The target was peptidyl-tRNA hydrolase from Saccharolobus islandicus.

Target sequence: MVKMVIVVRSDIKMGKGKMAAQVAHAAVTLVISIINSNNSRWKEWLNEWLQQGQPKIVVKANSLDEIILRSKKAETMNLPFSIIEDAGKTQLEPGTITCLGIGPAPENLIDPITGDLKLL

Starting binder sequence: SIEEKQLILGQIIIRGLDLASENGAPDEFKIKLAAIAIKFIANARTKENIVSIAKELVELTGDPEAIKGLKEIQ

In silico complex, binder last:
């Protein structure tokens, strides 16, 4: 089974609209980056994910360091990932990282990266 | 190709999400944009669906780049 996991930062405050926009941004960025890639495994996982009802899980991490750690693990495992930065026109500083998307990919490959994180 | 249309639509959705965040748009506007993003992910597999979703985006945002993208998709 394949899934997409989105890791949001719980140590910064985001309103409902901002949270929804950042999660949506991560999900769309992952999908278009896979379509635009030459990675046939990623494209196969995307197609499986679409056929399986597009399971998405949102979890939380309590620091920027946790986001960076998980993204490096995803990169090392050659999984699709995307880091989303806030545009910086609000109270947050420009370039503030808000969330990390991983997948779609097999659960057994994603779970070692995010399986310890709590649901949002 | 369908892939090219998907890429165009995905990019104008991301631009809309960035602009809404950058300009401090109301939460309800951001939630509507997120809903369009979910429709893209779920349904953007045929030209008809891609055009329909792009029209929703243009109607919600009025973004000149979304209008340009819709024209290219059609």
């Amino acid at each position: 089974m394949v899934k997409m996991v989105i890791v949001v930062r719980s140590d910064i405050k985001m309103g409902k609209g901002k949270m929804a926009a950042q999660v949506a941004h991560a999900a769309v960025t992952l999908v278009i980056s896979i379509i635009n890639s030459n990675n046939s495994r990623w494209k196969e996982w995307l197609n499986e994910w679409l056929q399986q009802g597009q399971p998405k899980i949102v979890v939380k991490a309590n620091s920027l360091d946790e986001i960076i750690l998980r993204s490096k693990k995803a990169e090392t495992m050659n999984l699709p990932f995307s880091i989303i930065e806030d545009a910086g026109k609000t109270q947050l500083e420009p370039g503030t990282i808000t969330c990390l998307g991983i997948g779609p990919a097999p659960e057994n490959l994603i779970d070692p990266i995010t399986g310890d994180l709590k649901l949002l | 190709s369908i892939e090219e249309k998907q890429l165009i639509l995905g990019q104008i959705i991301i631009r809309g999400l960035d602009l809404a965040s950058e300009n401090g748009a109301p939460d309800e506007f951001k939630i509507k944009l997120a809903a369009i993003a979910i429709k893209f992910i779920a349904n953007a597999r045929t030209k008809e669906n891609i055009v329909s979703i792009a029209k929703e985006l243009v109607e919600l945002t009025g973004d000149p780049e979304a209008i340009k993208g819709l024209k290219e998709i059609q």

All structures, and all judgments of whether a change strengthened, weakened or preserved binding, were computed rather than measured.

## Mutant 1: Glu22→Trp

Glu22→Trp, in the binder's first helix, was computed to be unfavorable. The glutamate had formed a salt bridge with target Lys89. Tryptophan instead lay against target Ala87 and Gly88 and hydrogen-bonded to the Ala87 backbone, while binder Ser21 lost its hydrogen bond to target Lys18. The new packing apparently did not repay the lost polar interactions, and the starting design remained the incumbent.

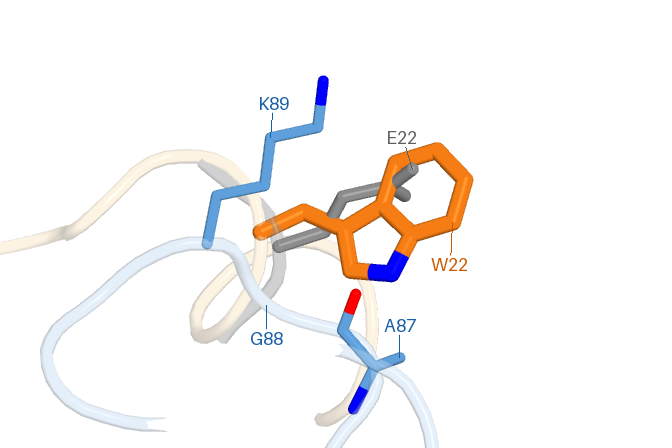
Glu22→Trp beside target Ala87, Gly88 and Lys89, with the old side chain in gray, the new one in orange and target residues in blue. Dashes in these pictures mark polar contacts in a single prediction; the discussion ignores those that don't recur across predictions.

## Mutant 2: Leu7→Ser + Ile13→Met + Leu17→Met + Asp18→Asn

With Leu7→Ser + Ile13→Met + Leu17→Met + Asp18→Asn, all in helix 1, predicted affinity decreased sharply. Serine gave up the leucine's packing against target Ile32, Ile35 and Asn36, Met17 lost target Ala21, and Asn18 dropped the hydrogen bond to target His25. Binder position 13 only grazed target Val28 either way. The losses may have added up, but their shares could not be separated, and the set was discarded.

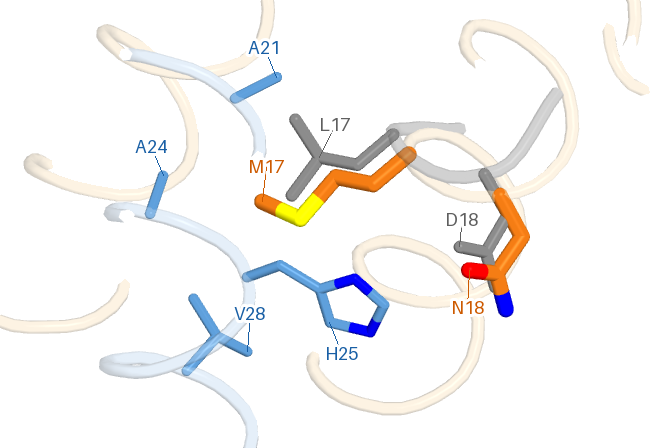
Leu17→Met + Asp18→Asn, with target Ala21, Ala24, His25 and Val28.

## Mutant 3: Lys30→Tyr

Lys30→Tyr, in helix 2, was expected to help, and this mutant became the incumbent. Lysine had rested only on target Gly17, whereas tyrosine covered Gly17, Lys18 and Ala21. Binder Ile31 also reached target Gly17. Glycine and alanine leave a helix surface open to a nonpolar partner, which may explain the gain, as may the removal of a positive charge near target Lys18.

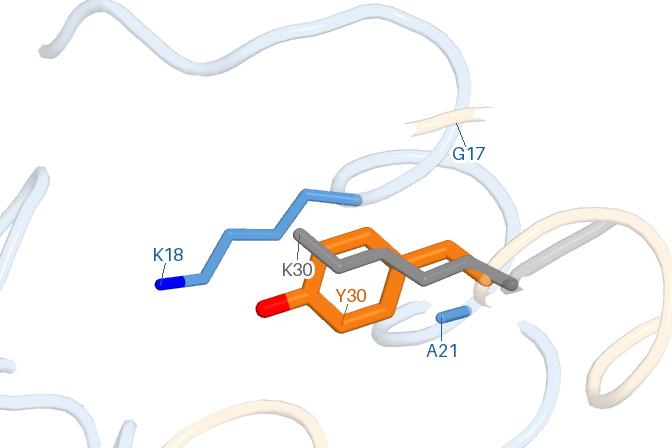
Lys30→Tyr, with target Gly17, Lys18 and Ala21.

## Mutant 4: Asp18→Phe

Predicted affinity decreased with Asp18→Phe in helix 1, so the aspartate stayed. In the incumbent it lay against target Ala87, and phenylalanine did the same, while binder Glu22 shifted from target Ala87 to Lys89. These contacts did not clearly explain the decline, though a large nonpolar ring may be poorly suited to a spot near the polar target His25.

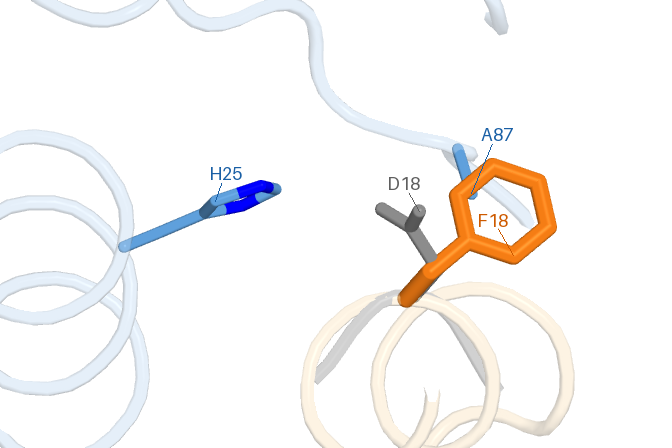
Asp18→Phe, with target His25 and Ala87.

## Mutant 5: Ile14→Ser

Ile14→Ser, midway along helix 1, was expected to hurt and was not kept. Isoleucine had spanned His25, Val28, Thr29 and Ile32 on one face of a target helix. Serine offered only a hydrogen bond to His25, and binder Phe40 lost touch with target Ile32. A small polar group was probably poor compensation for uncovering this largely hydrophobic patch.

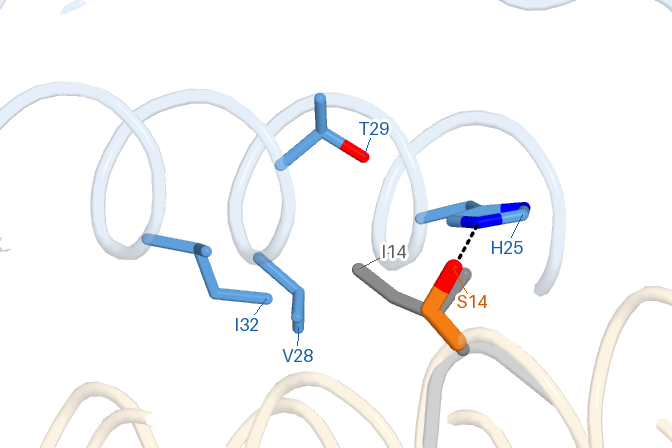
Ile14→Ser, with target His25, Val28, Thr29 and Ile32.

## Mutant 6: Ala37→Met

Ala37→Met, in helix 2, was computed to be strongly unfavorable and was rejected. Alanine had just brushed target Ala24 and Val28, while methionine pressed against both, plus Ala21 and His25. Farther away, binder Glu3 and Gln6 lost target Ile35, and binder Leu7 lost target Ile32. The longer side chain probably acted as a wedge, gaining local contacts while disturbing the fit of helix 1.

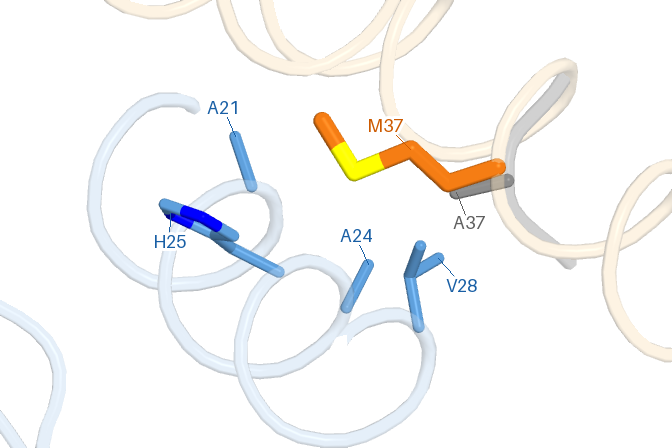
Ala37→Met, with target Ala21, Ala24, His25 and Val28.

## Mutant 7: Leu7→Tyr

Leu7→Tyr, early in helix 1, left predicted affinity about the same. Tyrosine preserved the leucine's contacts with target Ile32 and Asn36 but not with Ile35. An aromatic ring seemed an adequate substitute for an aliphatic chain on this surface, but it brought no advantage, and leucine was retained.

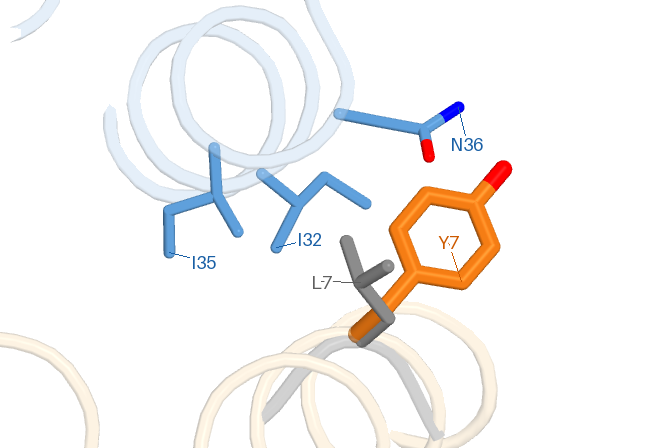
Leu7→Tyr, with target Ile32, Ile35 and Asn36.

## Mutant 8: Glu22→Ile

Glu22→Ile, late in helix 1, was computed to be neutral and was not adopted. Both side chains leaned on target Ala87. In this incumbent the glutamate no longer formed its salt bridge with target Lys89, so there may have been less to lose than when tryptophan was tried. Isoleucine's smaller size could also have mattered.

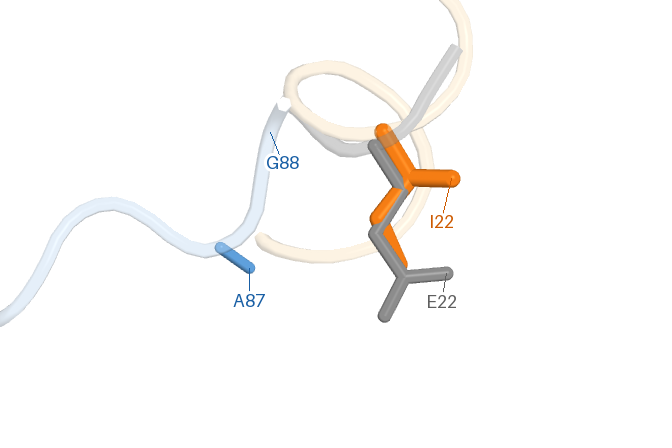
Glu22→Ile, with target Ala87 and Gly88.

## Mutant 9: Arg45→Ser

Arg45→Ser, in the loop after helix 2, was expected neither to help nor to hurt. Arginine had only skimmed target Leu50 and Gln54, and serine made no lasting contact, although the backbone of binder Ile41 gained a hydrogen bond to Gln54. The long side chain apparently contributed little, and the incumbent stood.

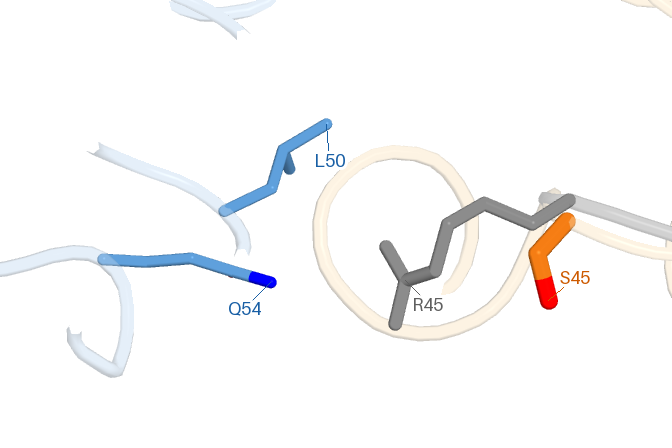
Arg45→Ser, with target Leu50 and Gln54.

## Mutant 10: Arg45→Phe

At the same loop position, Arg45→Phe decreased predicted affinity and was dropped. Phenylalanine settled against target Leu50 more firmly than arginine had, and the hydrogen bond from the binder Ile41 backbone to target Gln54 appeared again. Binder Phe40 lost target Val31, but that had also happened with serine, so the contacts left the penalty unexplained.

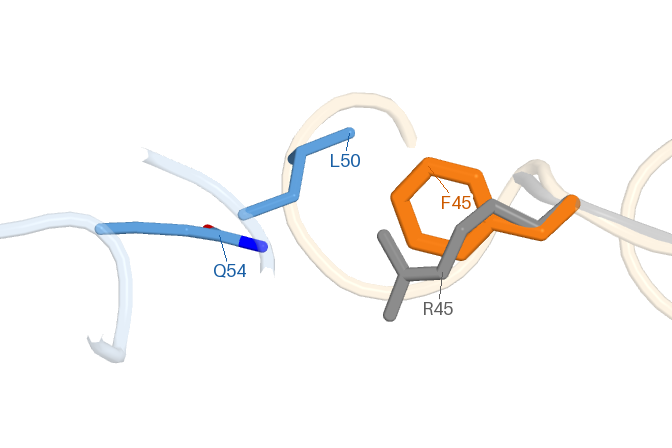
Arg45→Phe, with target Leu50 and Gln54.

## Mutant 11: Leu7→Ile + Gly10→Ala + Leu17→Phe + Asn49→Glu

The combination Leu7→Ile + Gly10→Ala + Leu17→Phe + Asn49→Glu was expected to hurt badly and was set aside. In helix 1, Ile7 lost target Asn36, Ala10 met target Ile32, and Phe17 added target Ala24. Position 49, in binder helix 3, stayed out of contact. Meanwhile binder Gln6 lost target Ile35, and binder Ile14 lost target Thr29 and Ile32. Extra bulk at position 17 might have shifted the helix, but no replacement was tested alone.

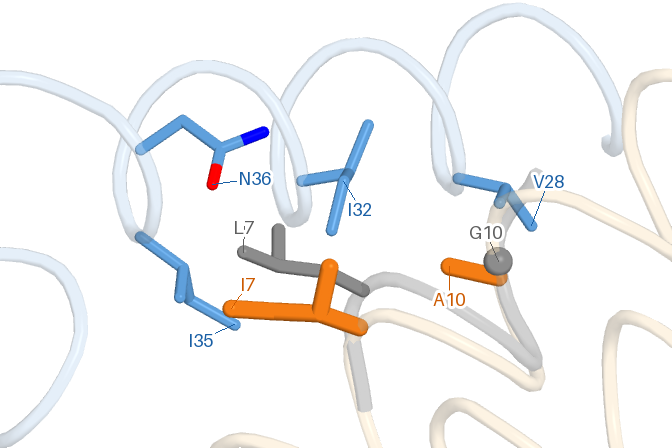
Leu7→Ile + Gly10→Ala, with target Val28, Ile32, Ile35 and Asn36.

## Mutant 12: Ile38→Phe

Predicted affinity increased slightly with Ile38→Phe in helix 2, which joined Tyr30 in the incumbent. Isoleucine had made no persistent contact, but the longer phenylalanine reached target Ala24 and Lys56. Binder Asp27 also gained a hydrogen bond to the backbone of target Lys18. The modest benefit plausibly came from covering new surface, since an alanine methyl and a lysine's aliphatic stem both suit a ring.

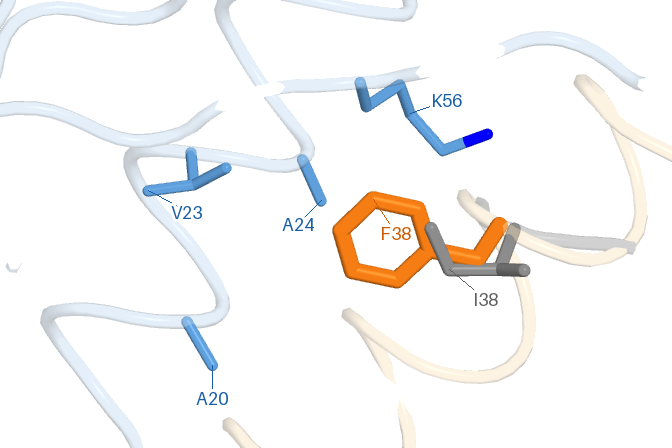
Ile38→Phe, with target Ala20, Val23, Ala24 and Lys56.

## Mutant 13: Leu17→Tyr + Asp18→Thr + Glu22→Trp + Asp27→Glu

Together, Leu17→Tyr + Asp18→Thr + Glu22→Trp + Asp27→Glu were computed to be highly unfavorable, and none was kept. In helix 1, Tyr17 added a hydrogen bond to the backbone of target Ala21, while Thr18 and Trp22 stayed near target Ala87. In helix 2, Glu27 bonded to the target backbone at Lys16 and Gly17 instead of Gly17 and Lys18. Binder Ile14 lost target Thr29 and Ile32, and binder Tyr30 lost target Gly17. Crowding at position 17 was again a possible but unproven cause.

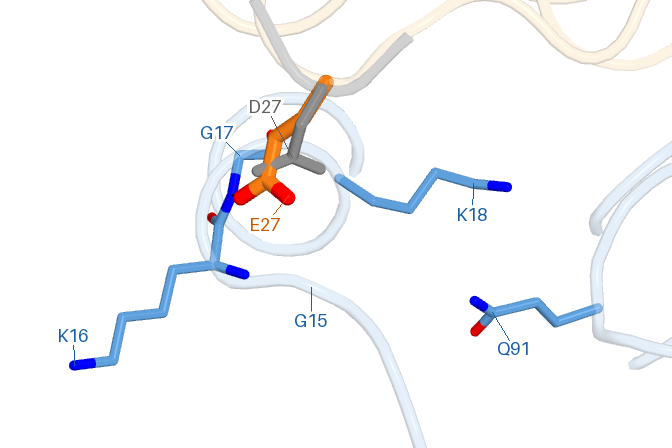
Asp27→Glu, with target Gly15, Lys16, Gly17 and Lys18.

## Mutant 14: Pro26→Ser

Pro26→Ser, in the loop before helix 2, made little difference to predicted affinity, and proline stayed. Neither residue engaged the target. The neighboring binder Asp27 lost its packing against target Gly17 and its hydrogen bond to the target Lys18 backbone, which suggested that those interactions were dispensable.

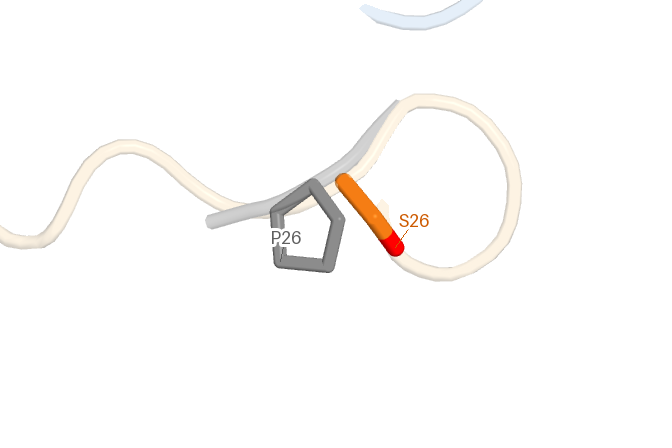
Pro26→Ser, with no target residue near enough to be drawn.

## Mutant 15: Asp27→Thr

Asp27→Thr, at the start of helix 2, was computed to be roughly neutral and was not carried forward. Aspartate had hydrogen-bonded to the backbone of target Gly17 and Lys18, whereas threonine hardly reached Gly17. Such bonds compete with water and may have been worth little. Alternatively, new contacts, such as binder Ile41 with target Val31, may have compensated.

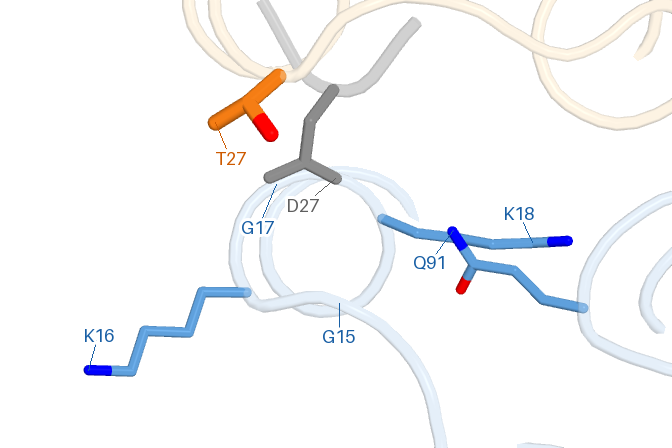
Asp27→Thr, with target Gly15, Lys16, Gly17 and Lys18.

## Mutant 16: Tyr30→Leu

Predicted affinity held about steady with Tyr30→Leu in helix 2, so tyrosine remained. Leucine kept target Gly17 but gave up Lys18 and Ala21, while binder Asp18 regained its hydrogen bond to target His25. The original lysine had also touched only Gly17, so tyrosine's advantage over it may have owed more to being uncharged and hydrophobic than to its wider reach.

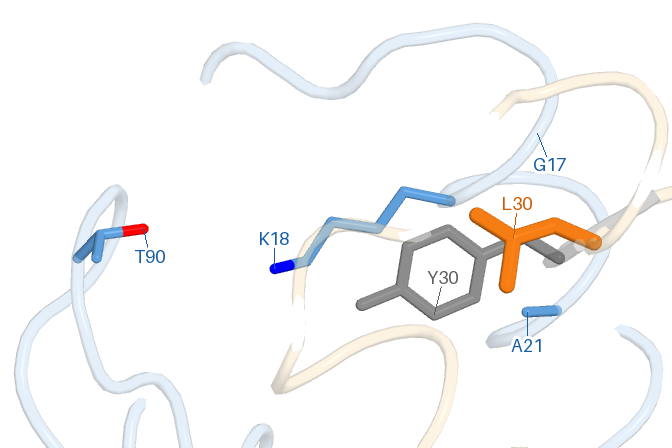
Tyr30→Leu, with target Gly17, Lys18, Ala21 and Thr90.

## Mutant 17: Gly16→Ser

Gly16→Ser, in helix 1, was expected to have no appreciable effect, and the incumbent was unchanged. Neither residue made a stable contact with the target, and the only loss was between binder Glu22 and target Ala87. A small side chain seemed easy to accommodate at this position outside the interface.

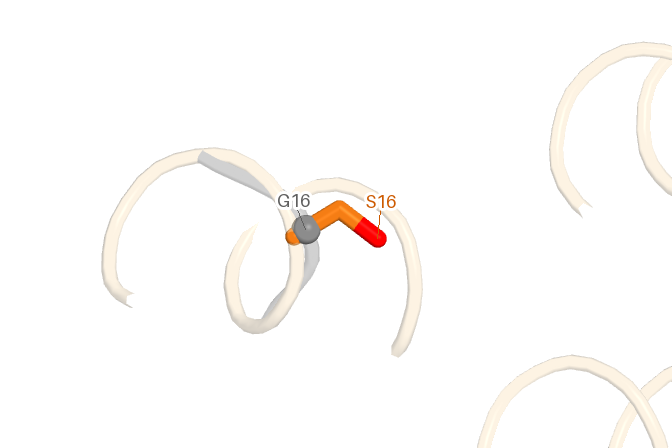
Gly16→Ser, with no target residue close enough to show.

## Mutant 18: Leu9→Met + Gly10→Leu + Ile12→Gln + Asn43→Lys

Leu9→Met + Gly10→Leu + Ile12→Gln + Asn43→Lys was computed to be slightly favorable, and the whole set entered the incumbent. Binder positions 9 and 12 in helix 1, and 43 in helix 2, had no regular target contact before or after. Leu10 nestled against target Val28 and Ile32, which glycine had scarcely touched. Binder Phe38 gained target Val23 and binder Ile41 gained target Val31, although binder Ile14 lost target Thr29 and Ile32. Filling the space at position 10 was a plausible explanation, but no mutant isolated it.

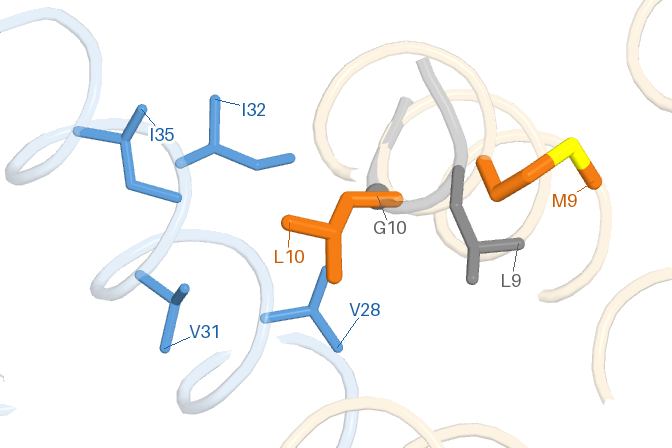
Gly10→Leu + Leu9→Met, with target Val28, Val31, Ile32 and Ile35.

## The resulting design

The best design carried Leu9→Met + Gly10→Leu + Ile12→Gln + Lys30→Tyr + Ile38→Phe + Asn43→Lys. It was computed to be far more favorable than the starting binder, and its interface was predicted with confidence.

Final binder sequence: SIEEKQLIMLQQIIRGLDLASENGAPDEFYIKLAAIAFKFIAKARTKENIVSIAKELVELTGDPEAIKGLKEIQ

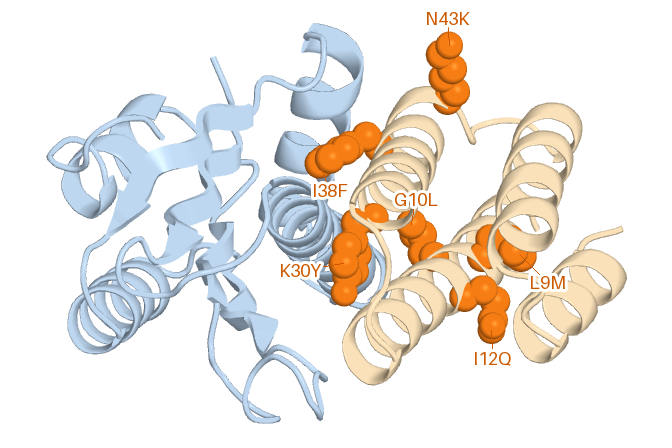
The whole final complex, with the target in pale blue, the binder in pale orange and side chains that differ from the start as orange spheres.

## What the target wants from a binder

The predictions favored hydrophobic coverage of the target's helical surface from Gly17 to Ile35. Binder helix 1 supplied Leu7, Leu10, Ile14 and Leu17. Position 7 also accepted tyrosine, whereas position 14 fared worse with a small polar residue. On helix 2, the predictions favored tyrosine or leucine at position 30 and, slightly, phenylalanine at 38. Binder Ile41 sat against target Ala27, Val28, Val31 and Trp49, and binder Ser21 hydrogen-bonded to target Lys18, Asp86 and the Gly88 backbone, though neither position was varied.

The predictions favored keeping binder position 37 small and avoiding large aromatics at 18, 22 and 45. Leucine looked safest at 17, since every mutant that altered it had much lower predicted affinity, although each carried other replacements too. Binder positions 16, 26 and 27 tolerated the small polar residues tried. Extra contacts alone were a poor guide: the predictions tended to favor bulk that reached uncovered nonpolar surface, and to disfavor it where the helices seemed already to fit closely.